The binder, a nanobody, covered a largely hydrophobic face of β-strands on a UPAR/Ly6 domain-containing protein from Episquamata, together with an adjoining loop and several acidic side chains.

Target sequence: MKTFLAYGILMLLSPTIANAVWCFQCELPHGKRPCPEKREFCWATKEAACFTMNLYFANKIIFSEVGCIQECYNERGQGSIMSDEVICCSTDYCNQ

Starting nanobody: EVQLVESGGGLVQAGGSLRLSCVASGITNLSNFMAWYRQPPGNERDWVATISPRRTYYADSVKGRFTVSRDNAKNTLYLQMNSLEPEDTATYYCWDNGNDIWGQGTLVTVSS

Backbone model:
Amino acid sequence: MKTFLAYGILMLLSPTIANAVWCFQCELPHGKRPCPEKREFCWATKEAACFTMNLYFANKIIFSEVGCIQECYNERGQGSIMSDEVICCSTDYCNQ
Amino acid sequence: EVQLVESGGGLVQAGGSLRLSCVASGITNLSNFMAWYRQPPGNERDWVATISPRRTYYADSVKGRFTVSRDNAKNTLYLQMNSLEPEDTATYYCWDNGNDIWGQGTLVTVSS
Repeated sequence: MKTFLAYGILMLLSPTIANAVWCFQCELPHGKRPCPEKREFCWATKEAACFTMNLYFANKIIFSEVGCIQECYNERGQGSIMSDEVICCSTDYCNQ
Repeated sequence: EVQLVESGGGLVQAGGSLRLSCVASGITNLSNFMAWYRQPPGNERDWVATISPRRTYYADSVKGRFTVSRDNAKNTLYLQMNSLEPEDTATYYCWDNGNDIWGQGTLVTVSS
């Protein structure tokens, strides 16, 4: 009976933990994916998400970064020759 | 008539610092995307740094040593160059993405 009540309370409080995800973390000069074989990761909790940030020149990626960021918003910069974008996702390893 | 004029180049010893300026004239505002490129003697023009509304970006060779910034009230783009190395010797060009124009360049020479 005590164990059942503890599980019930924990189950009601646990939904916030389910929002945490693992993300790849690296910088990619020249934009070449995926991250190196000995890759790094970051842990995105609460309001954080995995991100991919690309910088384009003449429709080619010249710089890319992936990681964890607080308050991620999908965005694409407007530019004639150079542009950038942020891509957000919230599942484990989604920014590969 | 839109023009970009770079200044601040010169001769500096390795380990030194320089700050480049790029002043725009003939326009009311710099574009949202501004960049620095450099052309080493006898080589192609290489990307150095970009400033966008989202963030600043740097080539691997300059990251941690160079900082791009802008002052919109003065229509000026800056490149702070620290810990200069002989390999940084080049003509540095300012580029305005919205107008697709280049400055005439400012020469930076880093002696060993």

Every structure and binding outcome described here was computed rather than measured. Residues are numbered sequentially along each chain, without an antibody numbering scheme. Each mutant was made from, and compared with, the best design so far, called the template.

## Mutant 1: S52M+Y57W+W95Y

In the starting binder, Ser52 and Tyr57 of CDR2 hydrogen-bonded to target Asp84, and Tyr57 also lay against target Met53, Leu55 and Phe63. Trp95 of CDR3 covered target Phe57, Ile81 and Met82. The predicted change in binding was a decrease. No reliable pose emerged, but removing both hydroxyl partners of Asp84 may have contributed.

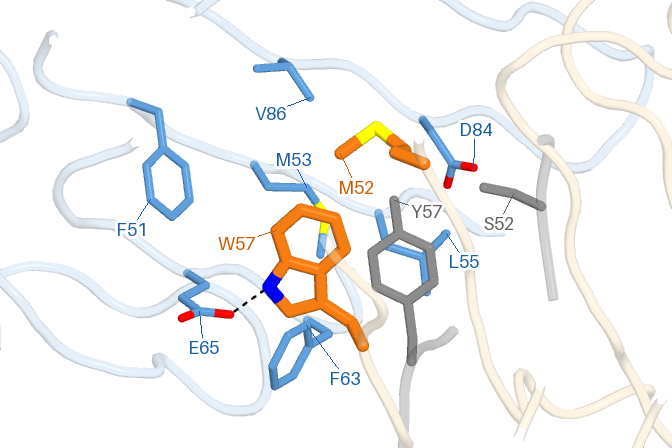
Y57W and S52M near target Met53, Leu55, Phe63 and Asp84, with old side chains in gray, new ones in orange and target residues in blue. In every panel, a dashed line is a polar contact in that particular model; some don't hold up in repeat predictions, and the text doesn't count them.

## Mutant 2: F33K+R54W+Y57W

Phe33 of CDR1 rested on target Gly77, Met82, Ser83 and Asp84. In CDR2, Arg54 formed salt bridges with target Glu75 and Asp84, the latter also engaged by binder Tyr57. The computed outcome against the template was a large loss. The mutant could not be placed with confidence, and lost packing, lost charge pairing and added bulk were all possible causes.

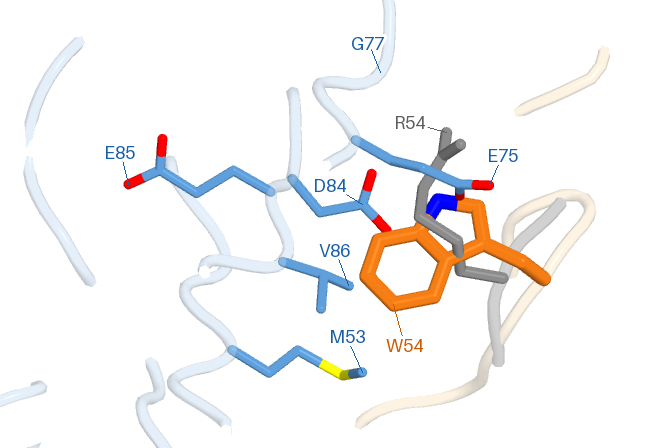
R54W, laid onto the template's pose, near target Glu75, Asp84 and Val86.

## Mutant 3: F33L+T50M+Y57K

Thr50 of CDR2 touched target Leu55 and Met82, sharing the first with binder Tyr57 and the second with binder Phe33. The mutations greatly weakened the modelled association and left the geometry uncertain. Lysine was plausibly a poor substitute for a ring on a hydrophobic patch, although its effect was not isolated.

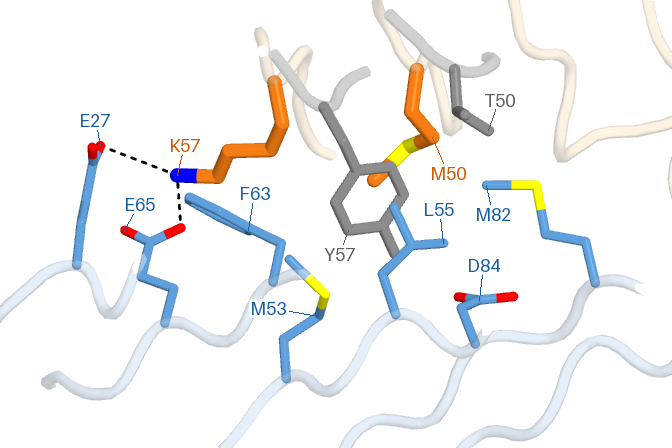
Y57K and T50M with target Met53, Leu55, Phe63 and Met82.

## Mutant 4: F33V+T50S

Binder Phe33 and Thr50, which both contacted target Met82, were replaced by smaller residues. The model suggested a far lower affinity than before and gave no dependable pose. Trimming both side chains at once may have left the methionine poorly covered.

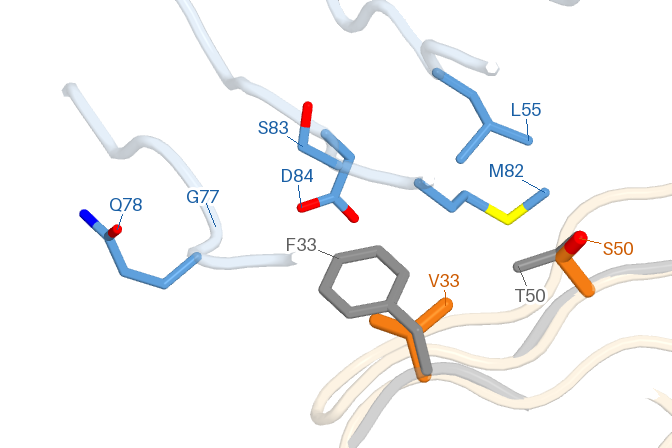
F33V and T50S, laid onto the template's pose, near target Leu55, Met82 and Ser83.

## Mutant 5: F33R

Arginine replaced the binder ring that lay over target Gly77 and Met82 through Asp84. The predicted complex seemed more loosely bound. New contacts could not be assigned, but a charged, flexible side chain presumably fitted this surface less well, despite the nearby aspartate.

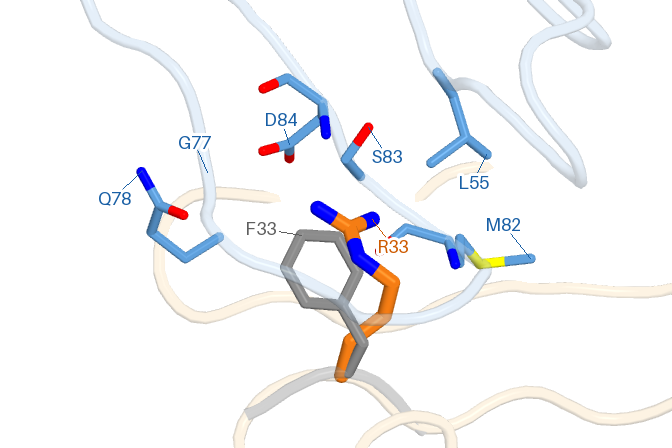
F33R, laid onto the template's pose, beside target Gly77, Met82 and Asp84.

## Mutant 6: Y57I+N97S+G98A

In CDR3, Asn97 hydrogen-bonded along target Ser80, Ile81 and Met82, while Gly98 only grazed Ser80. Binder Tyr57 spanned the hydrophobic strands and target Asp84. If tested, this mutant would be expected to fall far behind the template. Its pose was unresolved, though losing the tyrosine and shortening residue 97 could have loosened separate anchors together.

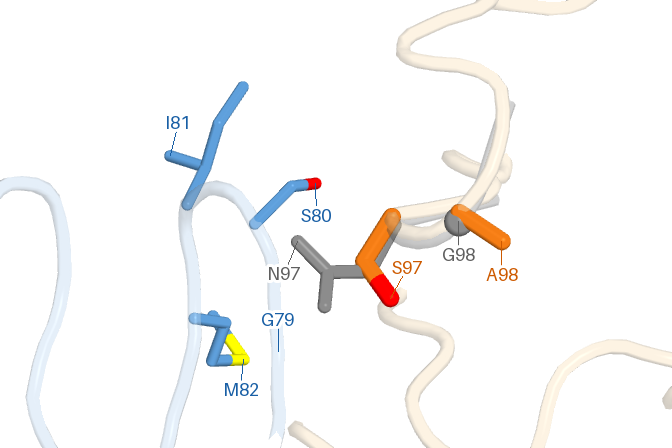
N97S and G98A, laid onto the template's pose, beside target Gly79 through Met82.

## Mutant 7: T50A+Y57W

Binder Thr50 and Tyr57 both leaned on target Leu55, with the tyrosine hydroxyl reaching target Asp84. The calculated change in binding was a large decrease, with no trustworthy pose. Every mutant containing Y57W fared worse, suggesting that the indole could not stand in for the phenol, but this mutation was never made alone. The starting design remained the template.

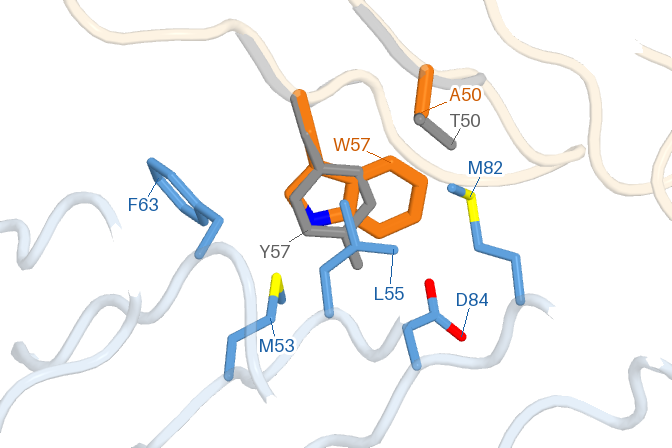
Y57W and T50A, laid onto the template's pose, near target Leu55, Phe63, Met82 and Asp84.

## Mutant 8: F33I

Isoleucine replaced binder Phe33 over target Gly77, Met82, Ser83 and Asp84. Against the template, the predicted outcome was a gain, and F33I was carried forward. Ile33 touched only Met82 and Ser83, while binder Arg54 newly reached target Val86. Isoleucine probably preserved the hydrophobic cover on Met82, but its smaller footprint did not readily explain the improvement.

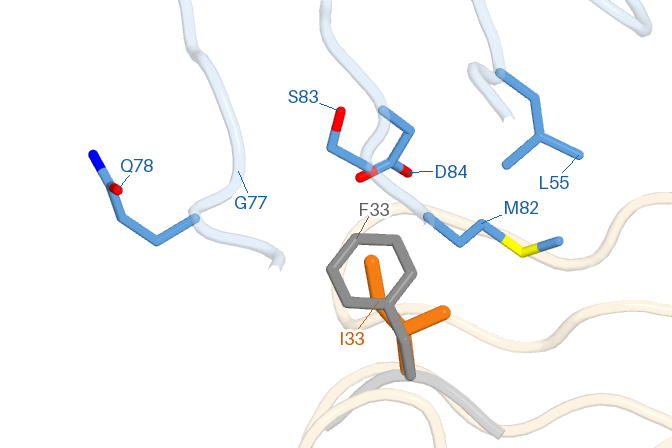
F33I with target Gly77, Met82, Ser83 and Asp84.

## Mutant 9: G98S

Binder Gly98 lay at the fringe of the interface, scarcely meeting target Ser80. The mutation did not appreciably alter the modelled association and was not retained. Ser98 made the same marginal contact, so its hydroxyl apparently added little.

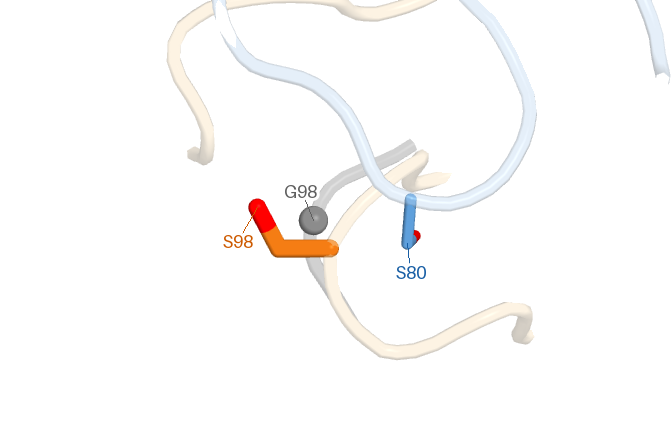
G98S beside target Ser80.

## Mutant 10: I33F+N97D

Binder Ile33 contacted target Met82 and Ser83, and binder Asn97 hydrogen-bonded along target Ser80 through Met82. The model suggested a higher affinity, and this mutant became the template.

The restored Phe33 regained its earlier contacts and added target Gly79. Asp97 hydrogen-bonded to the backbone of target Ser80, Ile81 and Met82. Elsewhere, binder Trp47 met target Phe63, and binder Arg54 left target Val86. Because this mutant differed from the start only by N97D, its advantage over the start pointed to aspartate, probably because a carboxylate accepts hydrogen bonds well from successive backbone amides.

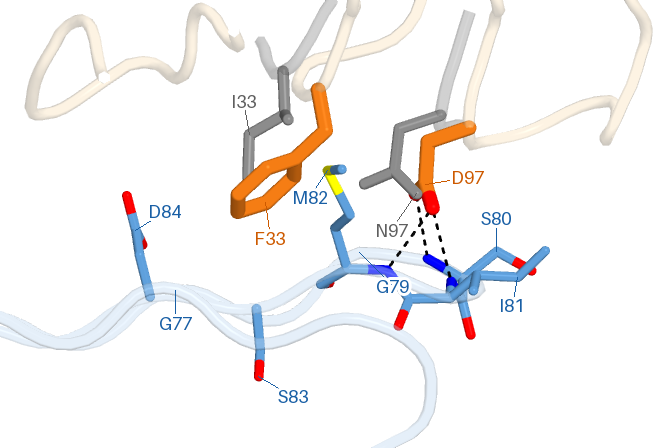
N97D and I33F with target Gly77 and Gly79 through Asp84.

## Mutant 11: T50I+D97E+D100E

Binder Thr50 touched target Leu55 and Met82. In CDR3, Asp97 held the loop backbone and Asp100 lay against target Ile81. The computed complex seemed about as tightly bound, and the template was kept. Glu97 preserved the backbone hydrogen bonds, and Glu100 formed a hydrogen bond to target Ser80. However, Ile50 touched only Met82, and binder Trp47 lost target Leu55 and Ile62, so gains and losses may have cancelled.

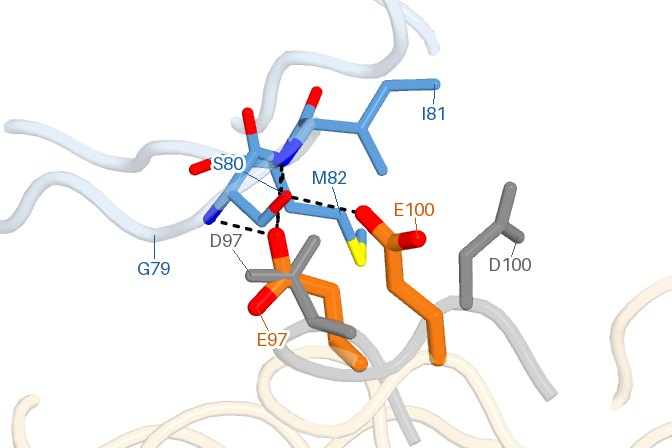
D97E and D100E beside target Gly79, Ser80, Ile81 and Met82.

## Mutant 12: N29D+S52A+D100K

Asn29 of CDR1 had no persistent target contact, binder Ser52 hydrogen-bonded to target Asp84, and binder Asp100 touched target Ile81. This mutant was predicted to come out ahead of the template, and all three mutations were carried forward.

Asp29 still made no steady contact, Ala52 only brushed Asp84, and Lys100 rested on target Ser80. Binder Arg54 lost its packing against target Glu75 and Asp84 and its salt bridge to the latter, while neighbouring Arg55 paired with Glu75. Binder Phe33 and Ala35 gained contacts with target Gln78 and Met82, respectively. The benefit may have come from this resettling, and no single mutation could be credited.

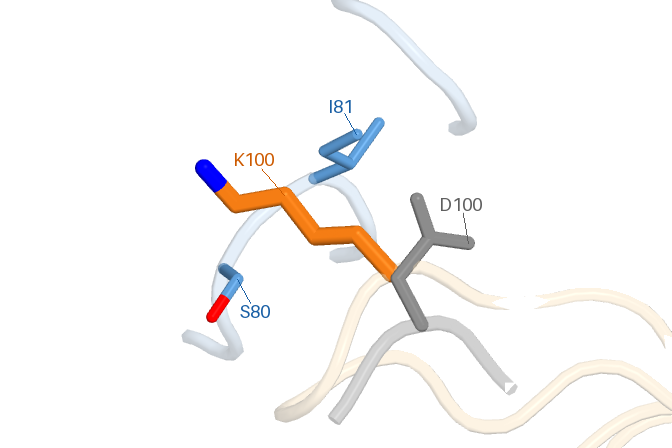
D100K beside target Ser80 and Ile81.

## Mutant 13: F33R

Binder Phe33 now spread across target Gly77 through Gly79 and Met82 through Asp84. The predicted effect on binding was a decrease, as in mutant 5. Arg33 kept Met82 and formed a salt bridge with Asp84, and binder Asp60 gained contact with target Glu27. The ion pair apparently did not repay the loss of broad ring packing.

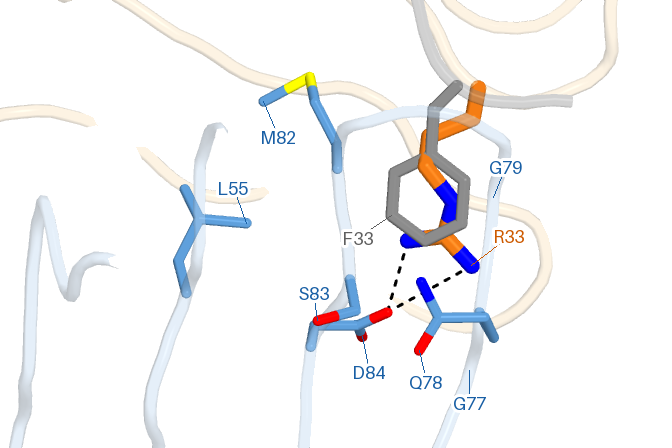
F33R with target Gly77 through Gly79 and Met82 through Asp84.

## Mutant 14: R55H

Arg55 of CDR2 lay on target Met53 and Val86 and formed a salt bridge with target Glu75. The modelled outcome was essentially a tie, so arginine stayed. His55 kept both packing contacts and hydrogen-bonded to Glu75, suggesting that a polar partner could substitute for the salt bridge.

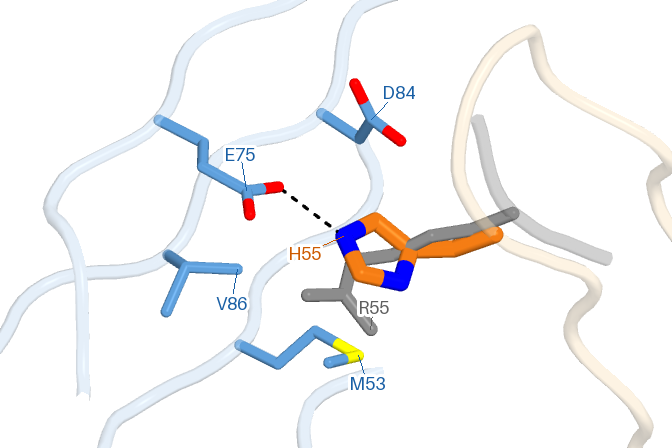
R55H with target Met53, Glu75 and Val86.

## Mutant 15: R55K+D97N

Binder Arg55 engaged target Met53, Glu75 and Val86, while binder Asp97 gripped the backbone of target Ser80 through Met82. Relative to the template, the pair weakened the predicted association. The binder adopted a different pose, with Lys55 paired to target Glu27 and Asn97 meeting target Val86 and the Glu75 backbone. Although conservative, the substitutions together seemed to release contacts that had set the binder's orientation.

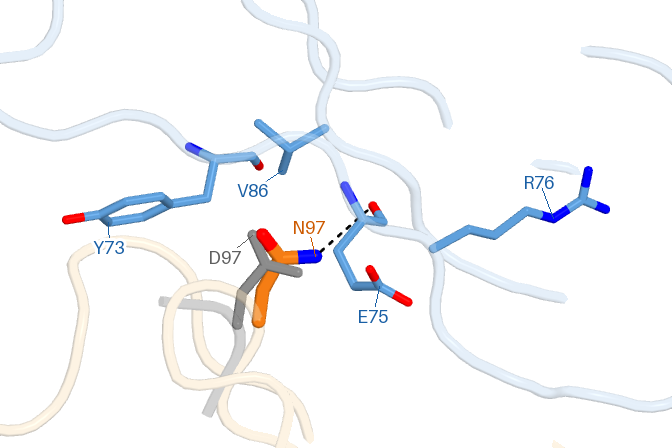
D97N, with the old binder laid onto the new pose, near target Tyr73, Glu75, Arg76 and Val86.

## Mutant 16: F33Y

This mutation added a hydroxyl to the binder ring covering target Gly77 through Gly79 and Met82 through Asp84. The model left affinity about where it was, and the template was unchanged. Tyr33 retained most of the packing and hydrogen-bonded to target Asp84 and the backbone of Gly77 and Gln78. Those bonds may only have offset the cost of removing water from the hydroxyl.

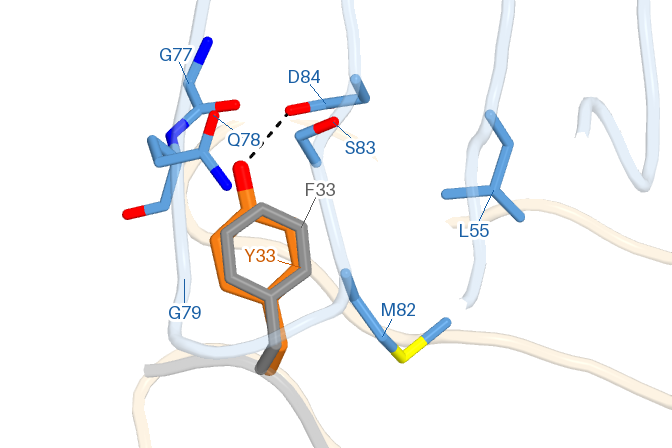
F33Y with target Gly77, Gln78, Met82 and Asp84.

## Mutant 17: Y58A+D97T

Tyr58 of CDR2 made only glancing contact with target Phe63, whereas binder Asp97 bonded along the target loop. The predicted complex seemed far more loosely bound. Ala58 remained peripheral, and Thr97 bonded to target Ser80 through its own backbone but lacked the hydrogen bonds to target Ile81 and Met82. Binder Ala35 and Lys100 lost their contacts, while binder Asn32, Asp60 and Lys63 gained others. Removing the carboxylate was a likely cause, although a structural role for Tyr58 could not be excluded.

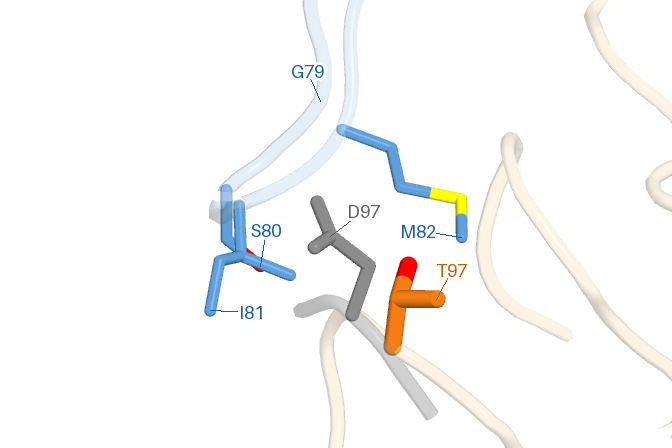
D97T beside target Gly79, Ser80, Ile81 and Met82.

## The resulting design

Mutant 12 was the best overall, carrying N29D+S52A+N97D+D100K relative to the start. It was predicted to bind far better than the starting nanobody, with moderate confidence in the modelled interface.

Final sequence: EVQLVESGGGLVQAGGSLRLSCVASGITDLSNFMAWYRQPPGNERDWVATIAPRRTYYADSVKGRFTVSRDNAKNTLYLQMNSLEPEDTATYYCWDDGNKIWGQGTLVTVSS

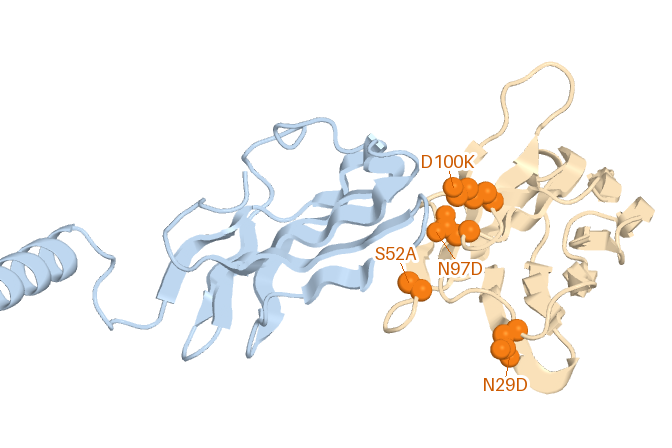
The whole final complex, with the target in pale blue, the binder in pale orange and side chains that differ from the start as orange spheres.

The predictions favored a carboxylate at binder position 97, facing the backbone of target Ser80 through Met82. Aspartate had the clearest support, and glutamate kept the same bonds. Position 33 suited a hydrophobic or aromatic residue over target Met82: isoleucine surpassed phenylalanine in the starting background, and tyrosine matched phenylalanine later. Binder Trp47, Thr50, Tyr57 and Trp95 covered the hydrophobic face around target Leu55, Phe57, Phe63 and Ile81, with Tyr57 also bonding to target Asp84, although their individual contributions were not isolated. At the acidic margins, arginine or histidine at binder position 55 engaged target Glu75, and binder Lys63 paired with target Glu27.

The predictions disfavored arginine at position 33, even when it formed a salt bridge, as well as combinations that replaced Tyr57, shortened Thr50 or removed the carboxylate from position 97.